# Reshaping a minibinder on the edge of a bacterial domain

The surface this binder covers is made of short strands and the loops between them, with aromatic side chains, exposed backbone and some positive charge. It belongs to an SD-repeat containing protein B domain-containing protein from an unclassified Gemmatimonadota bacterium, and the sequence may be just one domain of that protein.

Target: MWGRLPLPTHWEVALSVLDPVTAAYTDLATTMTDDLGNYTFTGLSEGSFKVCEVVQPGWHQTYGPACYTFPLFAGQTAGGLKFRNALN

Starting binder, 89 residues: LPDITFLKDDENLTIFRLNVDNKIFEFWIIDYPDGSIKLKVRTPDGKEYEFPSKDEGDYFIFEKKIDGYFFRFWIFKNPGFFIVQVIKL

Folding the sequences together gives this model.
């Protein structure tokens, strides 16, 4: 699973997976964007996922949903999961 | 699953590469003001193709057989993202 923030910053991104029994998302991993604003999560199995940015203090989101939700089936990957932010 | 490398990602143009079996396929997603989307590919040998689109409402489906692979993209509208599947034929 691959994503990008349009401004290169060290920004936290959180990944969670839907537990089909409880119907709740369980935290799976976090990562930081690199110097180019790219982030990735590897080794994902099939499931329903949620990816959210952690907006830094003093900033607000200007593009994208608060979180992306999407299913992945066998052989699939997701990309273009963008967040944009600006200073308050 | 193939590795994805983004080369350009702005409001109207997304350029990325998929590494499929050590072969690089470069893609362009082009967004137009009327809400339509084009998907193009440059194959490892430098040939260029445009994918046919099918508008499914919440997303476009783009499918094409190229160089012994079947590529299927779901490109979602607002917010934009894609899911890709590559099947070796």
């Amino acid at each position: 699973m691959w994503g990008r923030l349009p401004l290169p910053t060290h920004w936290e991104v959180a990944l969670s997976v839907l537990d089909p029994v409880t119907a709740a998302y369980t935290d799976l991993a976090t990562t930081m964007t690199d110097d180019l604003g790219n982030y990735t999560f590897t080794g994902l199995s099939e499931g329903s996922f949620k990816v959210c940015e952690v907006v830094q203090p003093g900033w607000h989101q200007t593009y994208g949903p608060a979180c992306y939700t999407f299913p992945l089936f066998a052989g699939q990957t997701a990309g273009g999961l963008k967040f944009r932010n600006a200073l308050n | 699953l193939p590795d994805i490398t983004f080369l350009k990602d702005d409001e109207n143009l997304t350029i990325f590469r998929l590494n499929v079996d050590n072969k690089i396929f470069e893609f362009w997603i082009i967004d137009y003001p009327d809400g339509s989307i084009k998907l193009k590919v440059r194959t490892p040998d430098g040939k260029e193709y445009e994918f046919p689109s099918k508008d499914e409402g919440d997303y476009f489906i783009f499918e094409k057989k190229i160089d012994g692979y079947f590529f299927r993209f779901w490109i979602f509208k607002n917010p934009g993202f894609f899911i890709v599947q590559v099947i070796k034929l």

Every structure and every effect on binding here comes from computation, not experiment. Each round alters the baseline, the best design so far, and is compared with it. Substitutions always refer to the binder.

## The first strand, its loops and the ninth strand

Q: In your opinion, does glutamate 11 to lysine push predicted affinity up or down?

A: Neither, it seems. In this loop, Glu11 and Lys11 both only graze the target's Arg84, which may be why reversing the charge matters so little. The starting design remains the baseline.

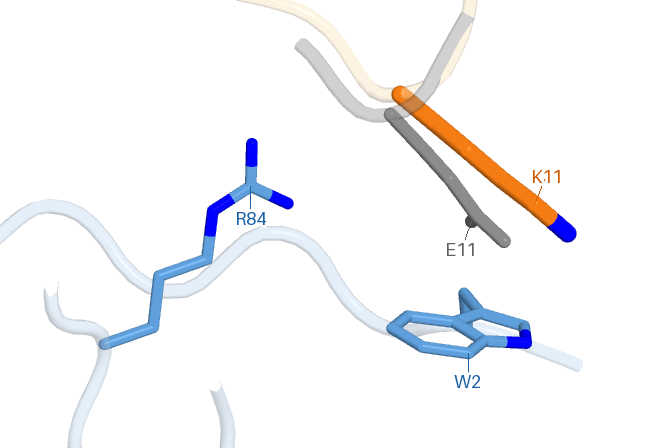
Glutamate 11 to lysine near target Trp2 and Arg84; close-ups show the old side chain in gray, the new in orange and target residues in blue. The close-ups each come from a single predicted structure, whose polar contacts are dashed; the description keeps to bonds found in a majority of the models.

Q: Does modelled binding get worse or better with isoleucine 4 to methionine plus phenylalanine 82 to tyrosine?

A: Most likely neither, so the baseline stays. In the first strand, Met4 gives up Ile4's packing against target Trp2. In the ninth, Tyr82 keeps Phe82's packing and backbone hydrogen bond with target Gly79 and also reaches Gly80. The binder's Leu1 and Phe6 lose contacts, so gains and losses may cancel.

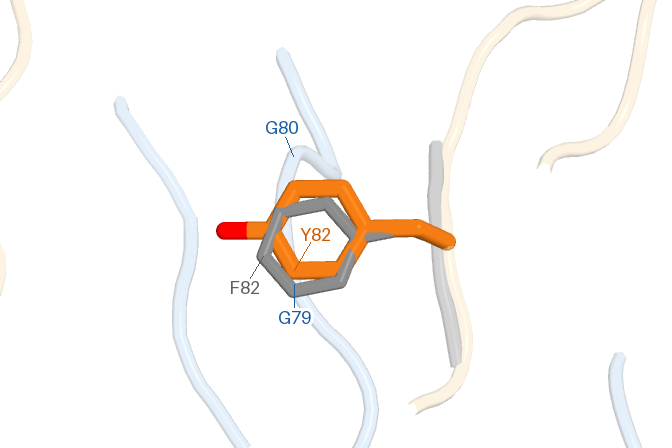
Phenylalanine 82 to tyrosine, with target Gly79 and Gly80.

Q: Briefly: leucine 1 to methionine, valine 86 to isoleucine, and predicted binding?

A: No real effect, and neither is kept. Leu1, at the chain's tip, lies against target Gly75, and Met1 extends to Gln76 and Thr77 as well. Position 86 only skims Gly75 with either side chain. Touching more of the target does not necessarily help.

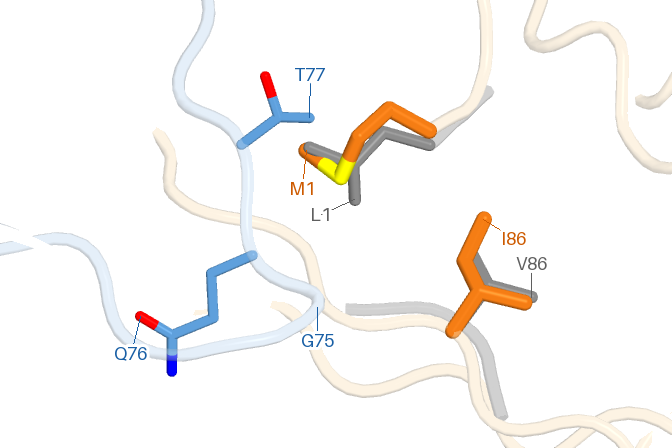
Leucine 1 to methionine and valine 86 to isoleucine, with target Gly75, Gln76 and Thr77.

Q: Please excuse the basic question, but what does proline 79 to valine do to computed affinity?

A: Reduces it sharply. Pro79, in the loop before the ninth strand, nestles against the target's Pro65 and Tyr68, whereas the valine variant cannot be placed reliably. Proline stacks well on aromatic rings and restrains its own backbone, and either property may be missed. Pro79 stays.

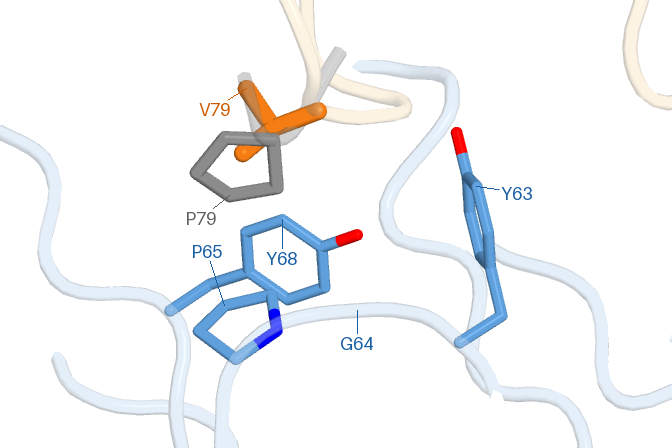
Proline 79 to valine, with target Tyr63, Gly64, Pro65 and Tyr68.

Q: Would ordering aspartate 9 to tryptophan with phenylalanine 82 to tyrosine give me a better predicted binder?

A: No, a worse one, and the baseline holds. Asp9, in the first strand, sits against target Arg4 and Lys82 and forms a salt bridge with the lysine; Trp9 merely brushes Arg4 and Leu36. Tyr82 again adds target Gly80, while the binder's Ile4 and Val84 gain packing on Thr77. Because Tyr82 was tolerated earlier, the lost charge pair is the likelier cause, though it is not tested alone.

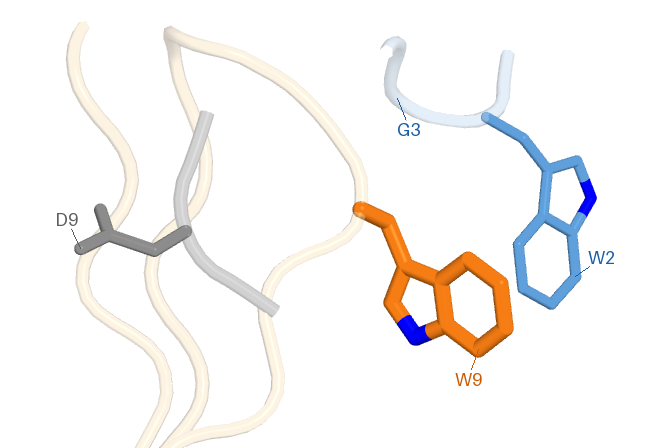
Aspartate 9 to tryptophan, with target Trp2 and Gly3 and the old binder laid onto the new pose.

Q: Summarise the predicted consequence for binding of leucine 1 to alanine with isoleucine 83 to phenylalanine.

A: Reduced binding, so both are dropped. In the baseline, Leu1 rests on target Gly75 and Ile83, in the ninth strand, on Gln76. The variant has no dependable placement. Alanine may be too short or phenylalanine too bulky, and this round cannot separate them.

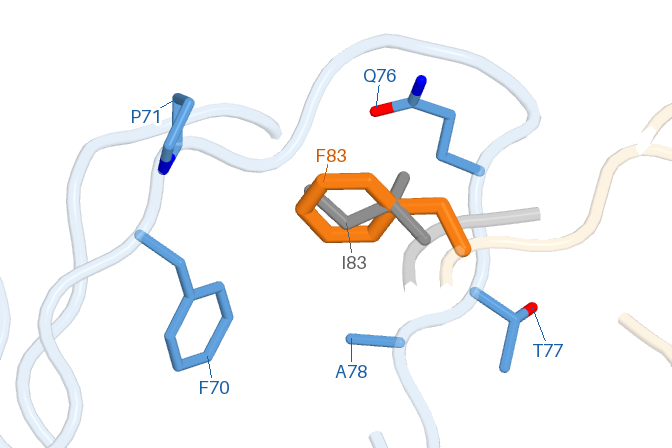
Isoleucine 83 to phenylalanine, with target Phe70, Pro71, Gln76, Thr77 and Ala78.

## The strand pairing and the position 11 loop

Q: Which way would you expect phenylalanine 82 to threonine, with valine 84 to serine, to push affinity?

A: Down, and steeply, in the prediction. Phe82 and Val84 hydrogen-bond to the backbone of target Gly79 and Thr77, joining the two proteins strand to strand. With the smaller, polar pair, the binder's position becomes uncertain. The original side chains perhaps shelter or steady that pairing, and both remain.

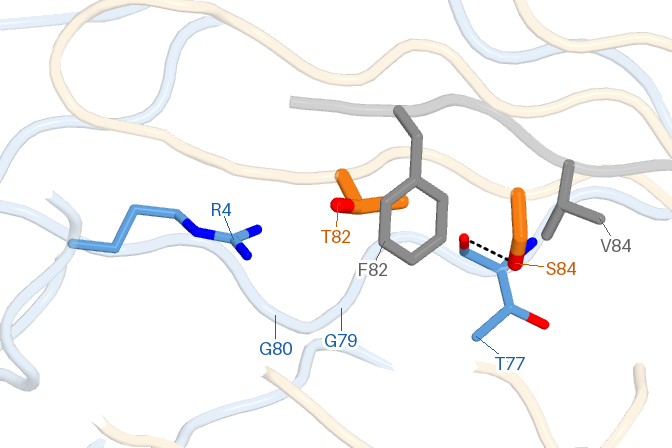
Phenylalanine 82 to threonine and valine 84 to serine, with target Arg4, Thr77, Gly79 and Gly80.

Q: Can you tell me whether predicted binding gets worse or better with phenylalanine 81 to leucine?

A: Worse, most likely, so Phe81 is retained. Both side chains reach from the ninth strand to the target's Tyr68, Phe70 and Leu81. The binder's Gly80 gains a backbone hydrogen bond to target Leu81, while its Phe6 leaves target Gly80. A broad ring probably fills this aromatic patch better than leucine.

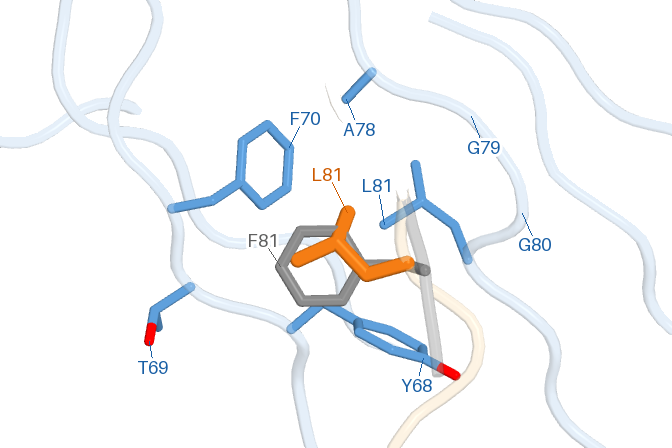
Phenylalanine 81 to leucine, with target Tyr68 to Phe70 and Ala78 to Leu81.

Q: Briefly: glutamate 11 to glutamine and modelled binding?

A: No appreciable effect, and the baseline is unchanged. The neutral amide loses even Glu11's faint contact with target Arg84. As with lysine, charge here seems unimportant in this pose.

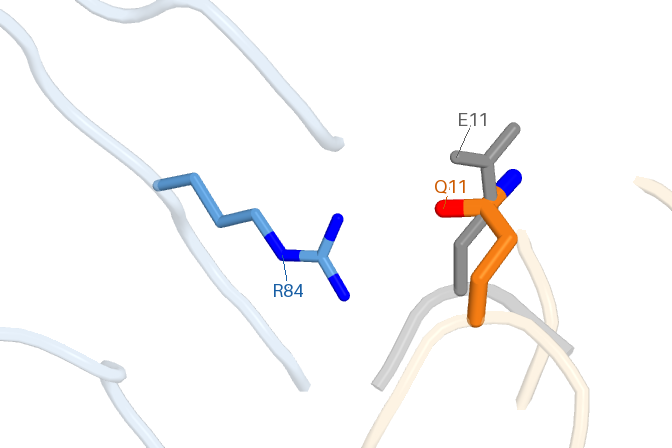
Glutamate 11 to glutamine, with target Arg84.

Q: What does valine 84 to tyrosine do to predicted affinity?

A: Reduces it, so valine stays. Tyr84 keeps the backbone hydrogen bond to target Thr77 and adds packing there, but the binder's Leu1 comes away from Gly75. The large ring may disturb the nearby chain end, although the contacts do not settle this.

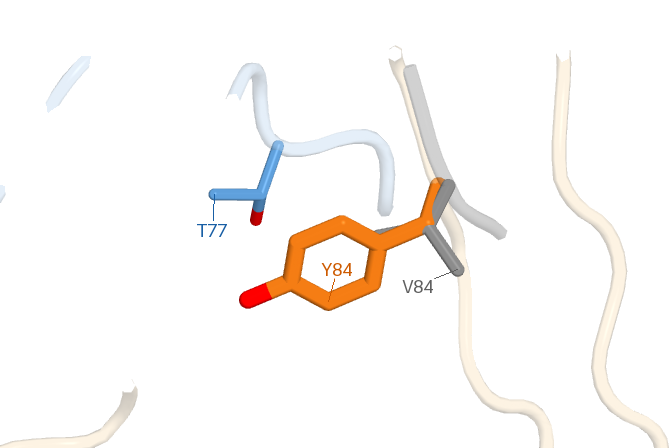
Valine 84 to tyrosine, with target Thr77.

Q: Would phenylalanine 82 to isoleucine be expected to give me a better binder than I have now?

A: No, a far worse one, and it is discarded. Phe82 lies over target Gly79; with isoleucine, no trustworthy arrangement emerges. Glycine leaves its backbone exposed, which suits a flat ring. That reading fits tyrosine being tolerated while both variants with a branched residue here fare badly.

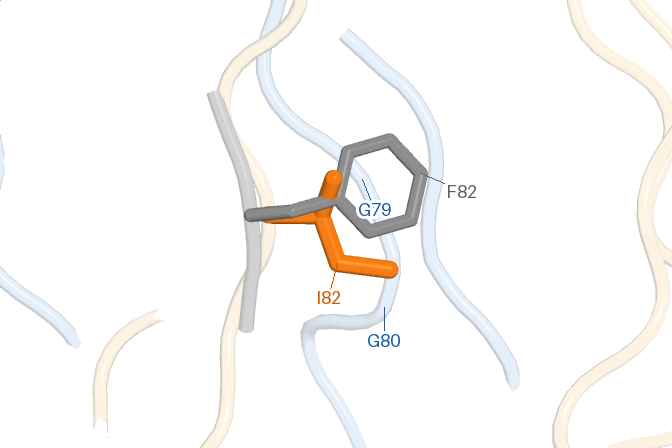
Phenylalanine 82 to isoleucine, with target Gly79 and Gly80 and the variant laid onto the earlier design's pose.

## Along the binder's N-terminal segment

Q: Summarise the computed binding consequence of aspartate 3 to serine with phenylalanine 6 to glycine.

A: Greatly enhanced binding, and this becomes the baseline. The pose shifts. Where Asp3 only skirted target Trp2, Ser3 meets Thr42 and hydrogen-bonds to Thr77 and, backbone to backbone, to Ala78. Gly6 trades Phe6's packing on target Gly80 for a backbone hydrogen bond with Tyr39.

The binder's Thr14 now hydrogen-bonds to target Lys82, and its Phe16 and Val84 meet Thr77, while Leu1, Ile4 and Asp9 lose some packing. Smaller residues may let the first strand settle closer, but this round credits only the pair.

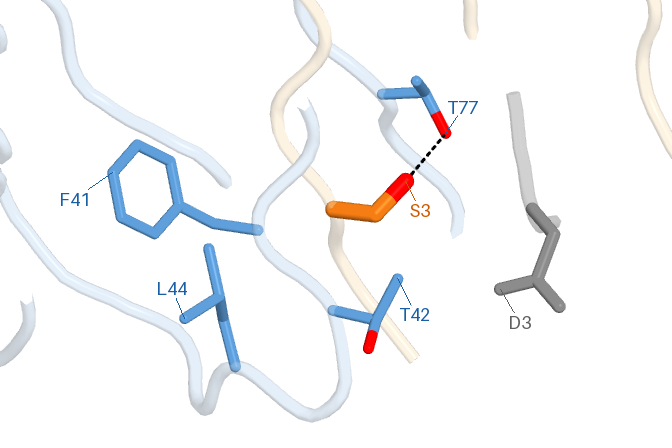
Aspartate 3 to serine, with target Phe41, Thr42, Leu44 and Thr77 and the old binder laid onto the new pose.

Q: I'd welcome your opinion: does glutamate 11 to glycine push modelled affinity up or down?

A: Up, and it joins the baseline. Glu11 has by now formed a salt bridge with target Arg84, which Gly11 scarcely reaches. The pose shifts again: the binder's Leu1 settles on target Gly75 and Gln76 and its Ile4 returns to Trp2, while Phe16 leaves Thr77 and Ile83 leaves Ala78. Glycine may give the loop a freedom that lysine and glutamine could not, although those were tried on a different baseline.

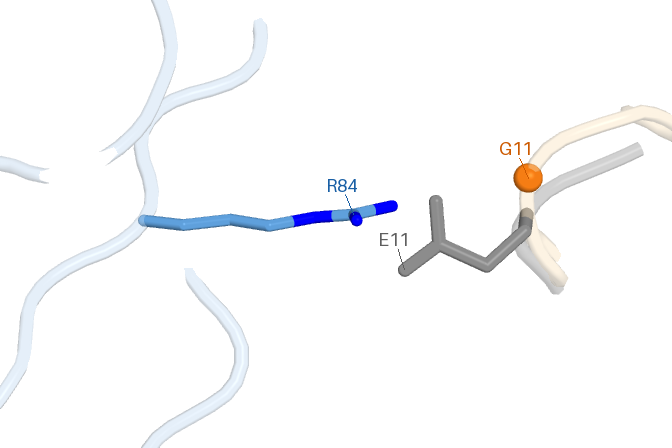
Glutamate 11 to glycine, with target Arg84.

Q: Is binding predicted to get worse or better with proline 2 to asparagine?

A: Worse, most likely, so Pro2 stays. It hardly meets target Thr77, whereas Asn2 lies against Leu44 and hydrogen-bonds to the backbone of Gly43, Leu44, Phe73 and Gln76. The binder shifts, gaining packing on target Lys82, Thr77 and Ala78, but its Ile4, Thr14 and Phe16 all leave Trp2. Covering that tryptophan seems to be worth more than the new bonds.

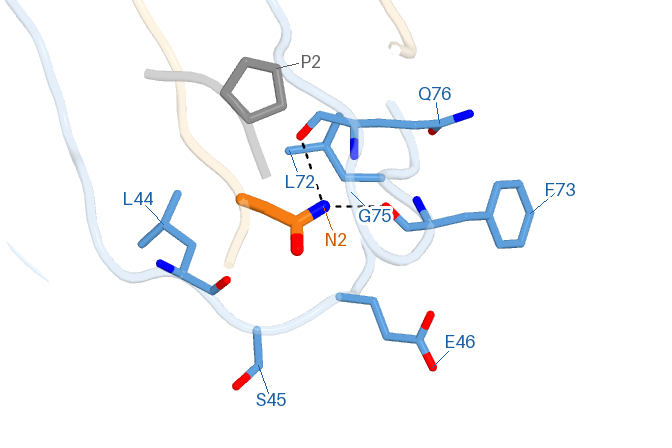
Proline 2 to asparagine, with target Leu44 to Glu46, Leu72, Phe73, Gly75 and Gln76 and the old binder laid onto the new pose.

Q: Briefly: threonine 5 to glycine and predicted binding?

A: Impairs it, so it is not adopted. Thr5 has no lasting target contact, and Gly5 gains a backbone hydrogen bond to target Ala78. In the shifted pose, the binder's Ile83 also reaches Ala78, but Leu1 leaves Gly75 and Gln76 and Ile4 leaves Trp2. Threonine favors strands and may be holding its neighbors in place.

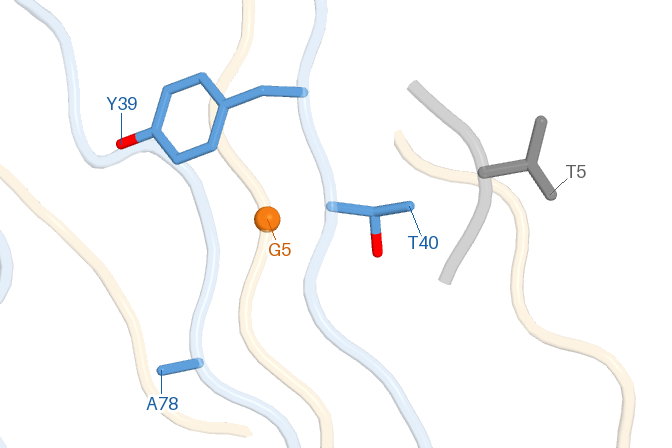
Threonine 5 to glycine, with target Tyr39, Thr40 and Ala78 and the old binder laid onto the new pose.

## Side chains of the ninth and first strands

Q: Another basic question: what does phenylalanine 81 to isoleucine do to computed affinity?

A: Reduces it, and the baseline stands. Ile81 meets the same target residues as Phe81: Tyr68, Phe70 and Leu81. The contacts alone do not explain the drop, but leucine's similar result suggests a preference for the ring.

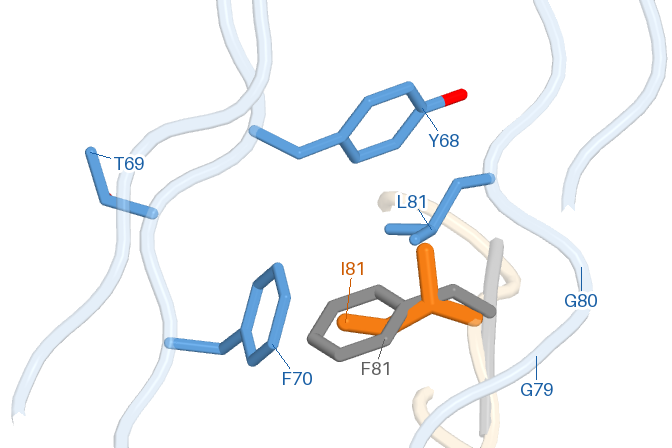
Phenylalanine 81 to isoleucine, with target Tyr68 to Phe70 and Gly79 to Leu81.

Q: Would ordering isoleucine 4 to threonine with aspartate 9 to tyrosine give me a better predicted binder?

A: No, a much worse one, and both are set aside. In the baseline, Ile4 covers target Trp2 and Thr77, and Asp9 lies against Arg4 and forms salt bridges with Lys82 and Arg84. Neither replacement holds a contact. The pose moves, and the binder's Leu1 and Thr14 lose packing while Ile83 gains target Ala78. Hydrophobic contact and charge pairing vanish together, so their shares are unknown.

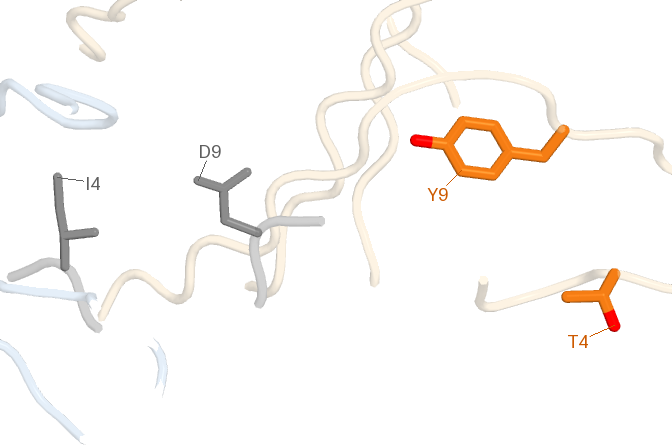
Isoleucine 4 to threonine and aspartate 9 to tyrosine, with the old binder laid onto the new pose and no target residue close enough to draw.

Q: Summarise the modelled binding consequence of isoleucine 83 to glutamine.

A: Severely reduced binding, so Ile83 remains. It packs against target Leu72 and Gln76. Gln83 instead hydrogen-bonds to the backbone of target Pro71 and touches Ala78, and as the pose shifts the binder's Gln85 loses target Gln76. Taken with the earlier phenylalanine variant, this suggests that a compact hydrophobic side chain fits best.

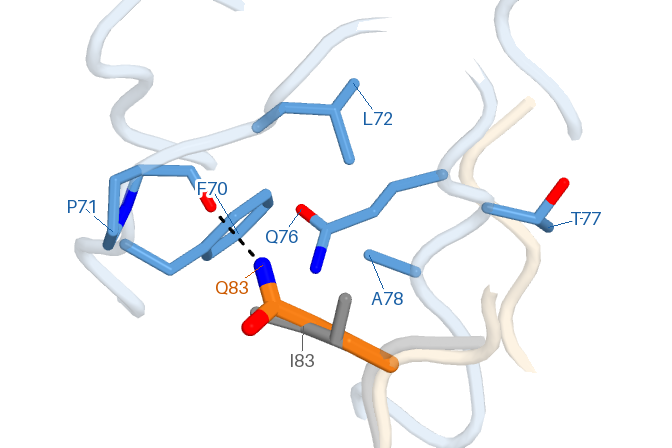
Isoleucine 83 to glutamine, with target Phe70 to Leu72 and Gln76 to Ala78.

Q: In your view, does glycine 6 to phenylalanine push predicted affinity up or down?

A: Down, by a wide margin, so Gly6 is kept. Glycine only skims target Trp2 and Asn38. The restored ring presses against both and against Arg4, while the binder's Thr14 and Phe16 lose Trp2. Tested alone, glycine is clearly favored in this baseline, probably because it leaves room for those second-strand residues.

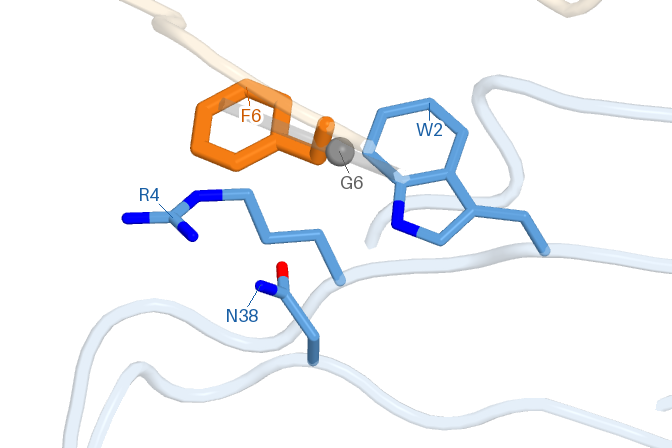
Glycine 6 to phenylalanine, with target Trp2, Arg4 and Asn38.

## What this target wants

The best design carries aspartate 3 to serine, phenylalanine 6 to glycine and glutamate 11 to glycine. It is predicted to bind far better than the starting binder, and its interface is modelled with confidence.

Final binder: LPSITGLKDDGNLTIFRLNVDNKIFEFWIIDYPDGSIKLKVRTPDGKEYEFPSKDEGDYFIFEKKIDGYFFRFWIFKNPGFFIVQVIKL

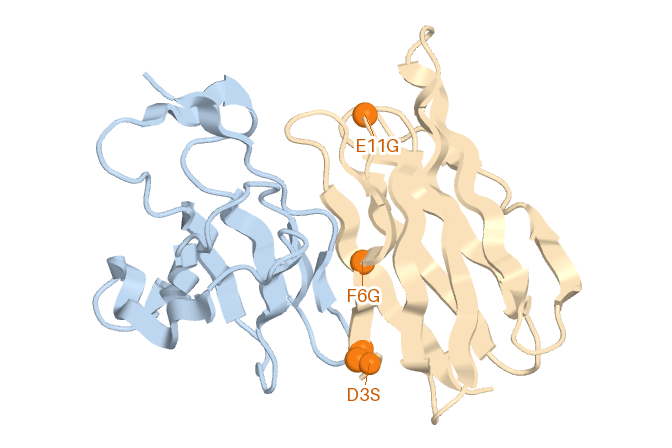
The final complex, with the target pale blue, the binder pale orange and side chains that differ from the start as orange spheres.

The predictions favor a binder strand whose positions 82 and 84 pair with the backbone of target Gly79 and Thr77. Along it, they favor phenylalanine at 81 against the target's Tyr68, Phe70 and Leu81, an aromatic ring at 82 over its glycines, isoleucine at 83 against its Leu72 and Gln76, and valine at 84. The binder's Pro79 is preferred beside target Pro65 and Tyr68.

They also favor covering target Trp2 with the binder's Ile4, Thr14, Phe16 and Phe82, with glycine at 6 apparently making room and glycine in the loop at 11. Ser3 comes along with Gly6, but its own value is untested. An aspartate at 9 suits the target's Arg4, Lys82 and Arg84, although it is only ever changed alongside another residue.

The predictions argue against bulk at binder positions 6 and 84, aliphatic replacements for the rings at 81 and 82, glutamine at 83, and N-terminal changes that gain hydrogen bonds at the cost of packing on the target's Trp2.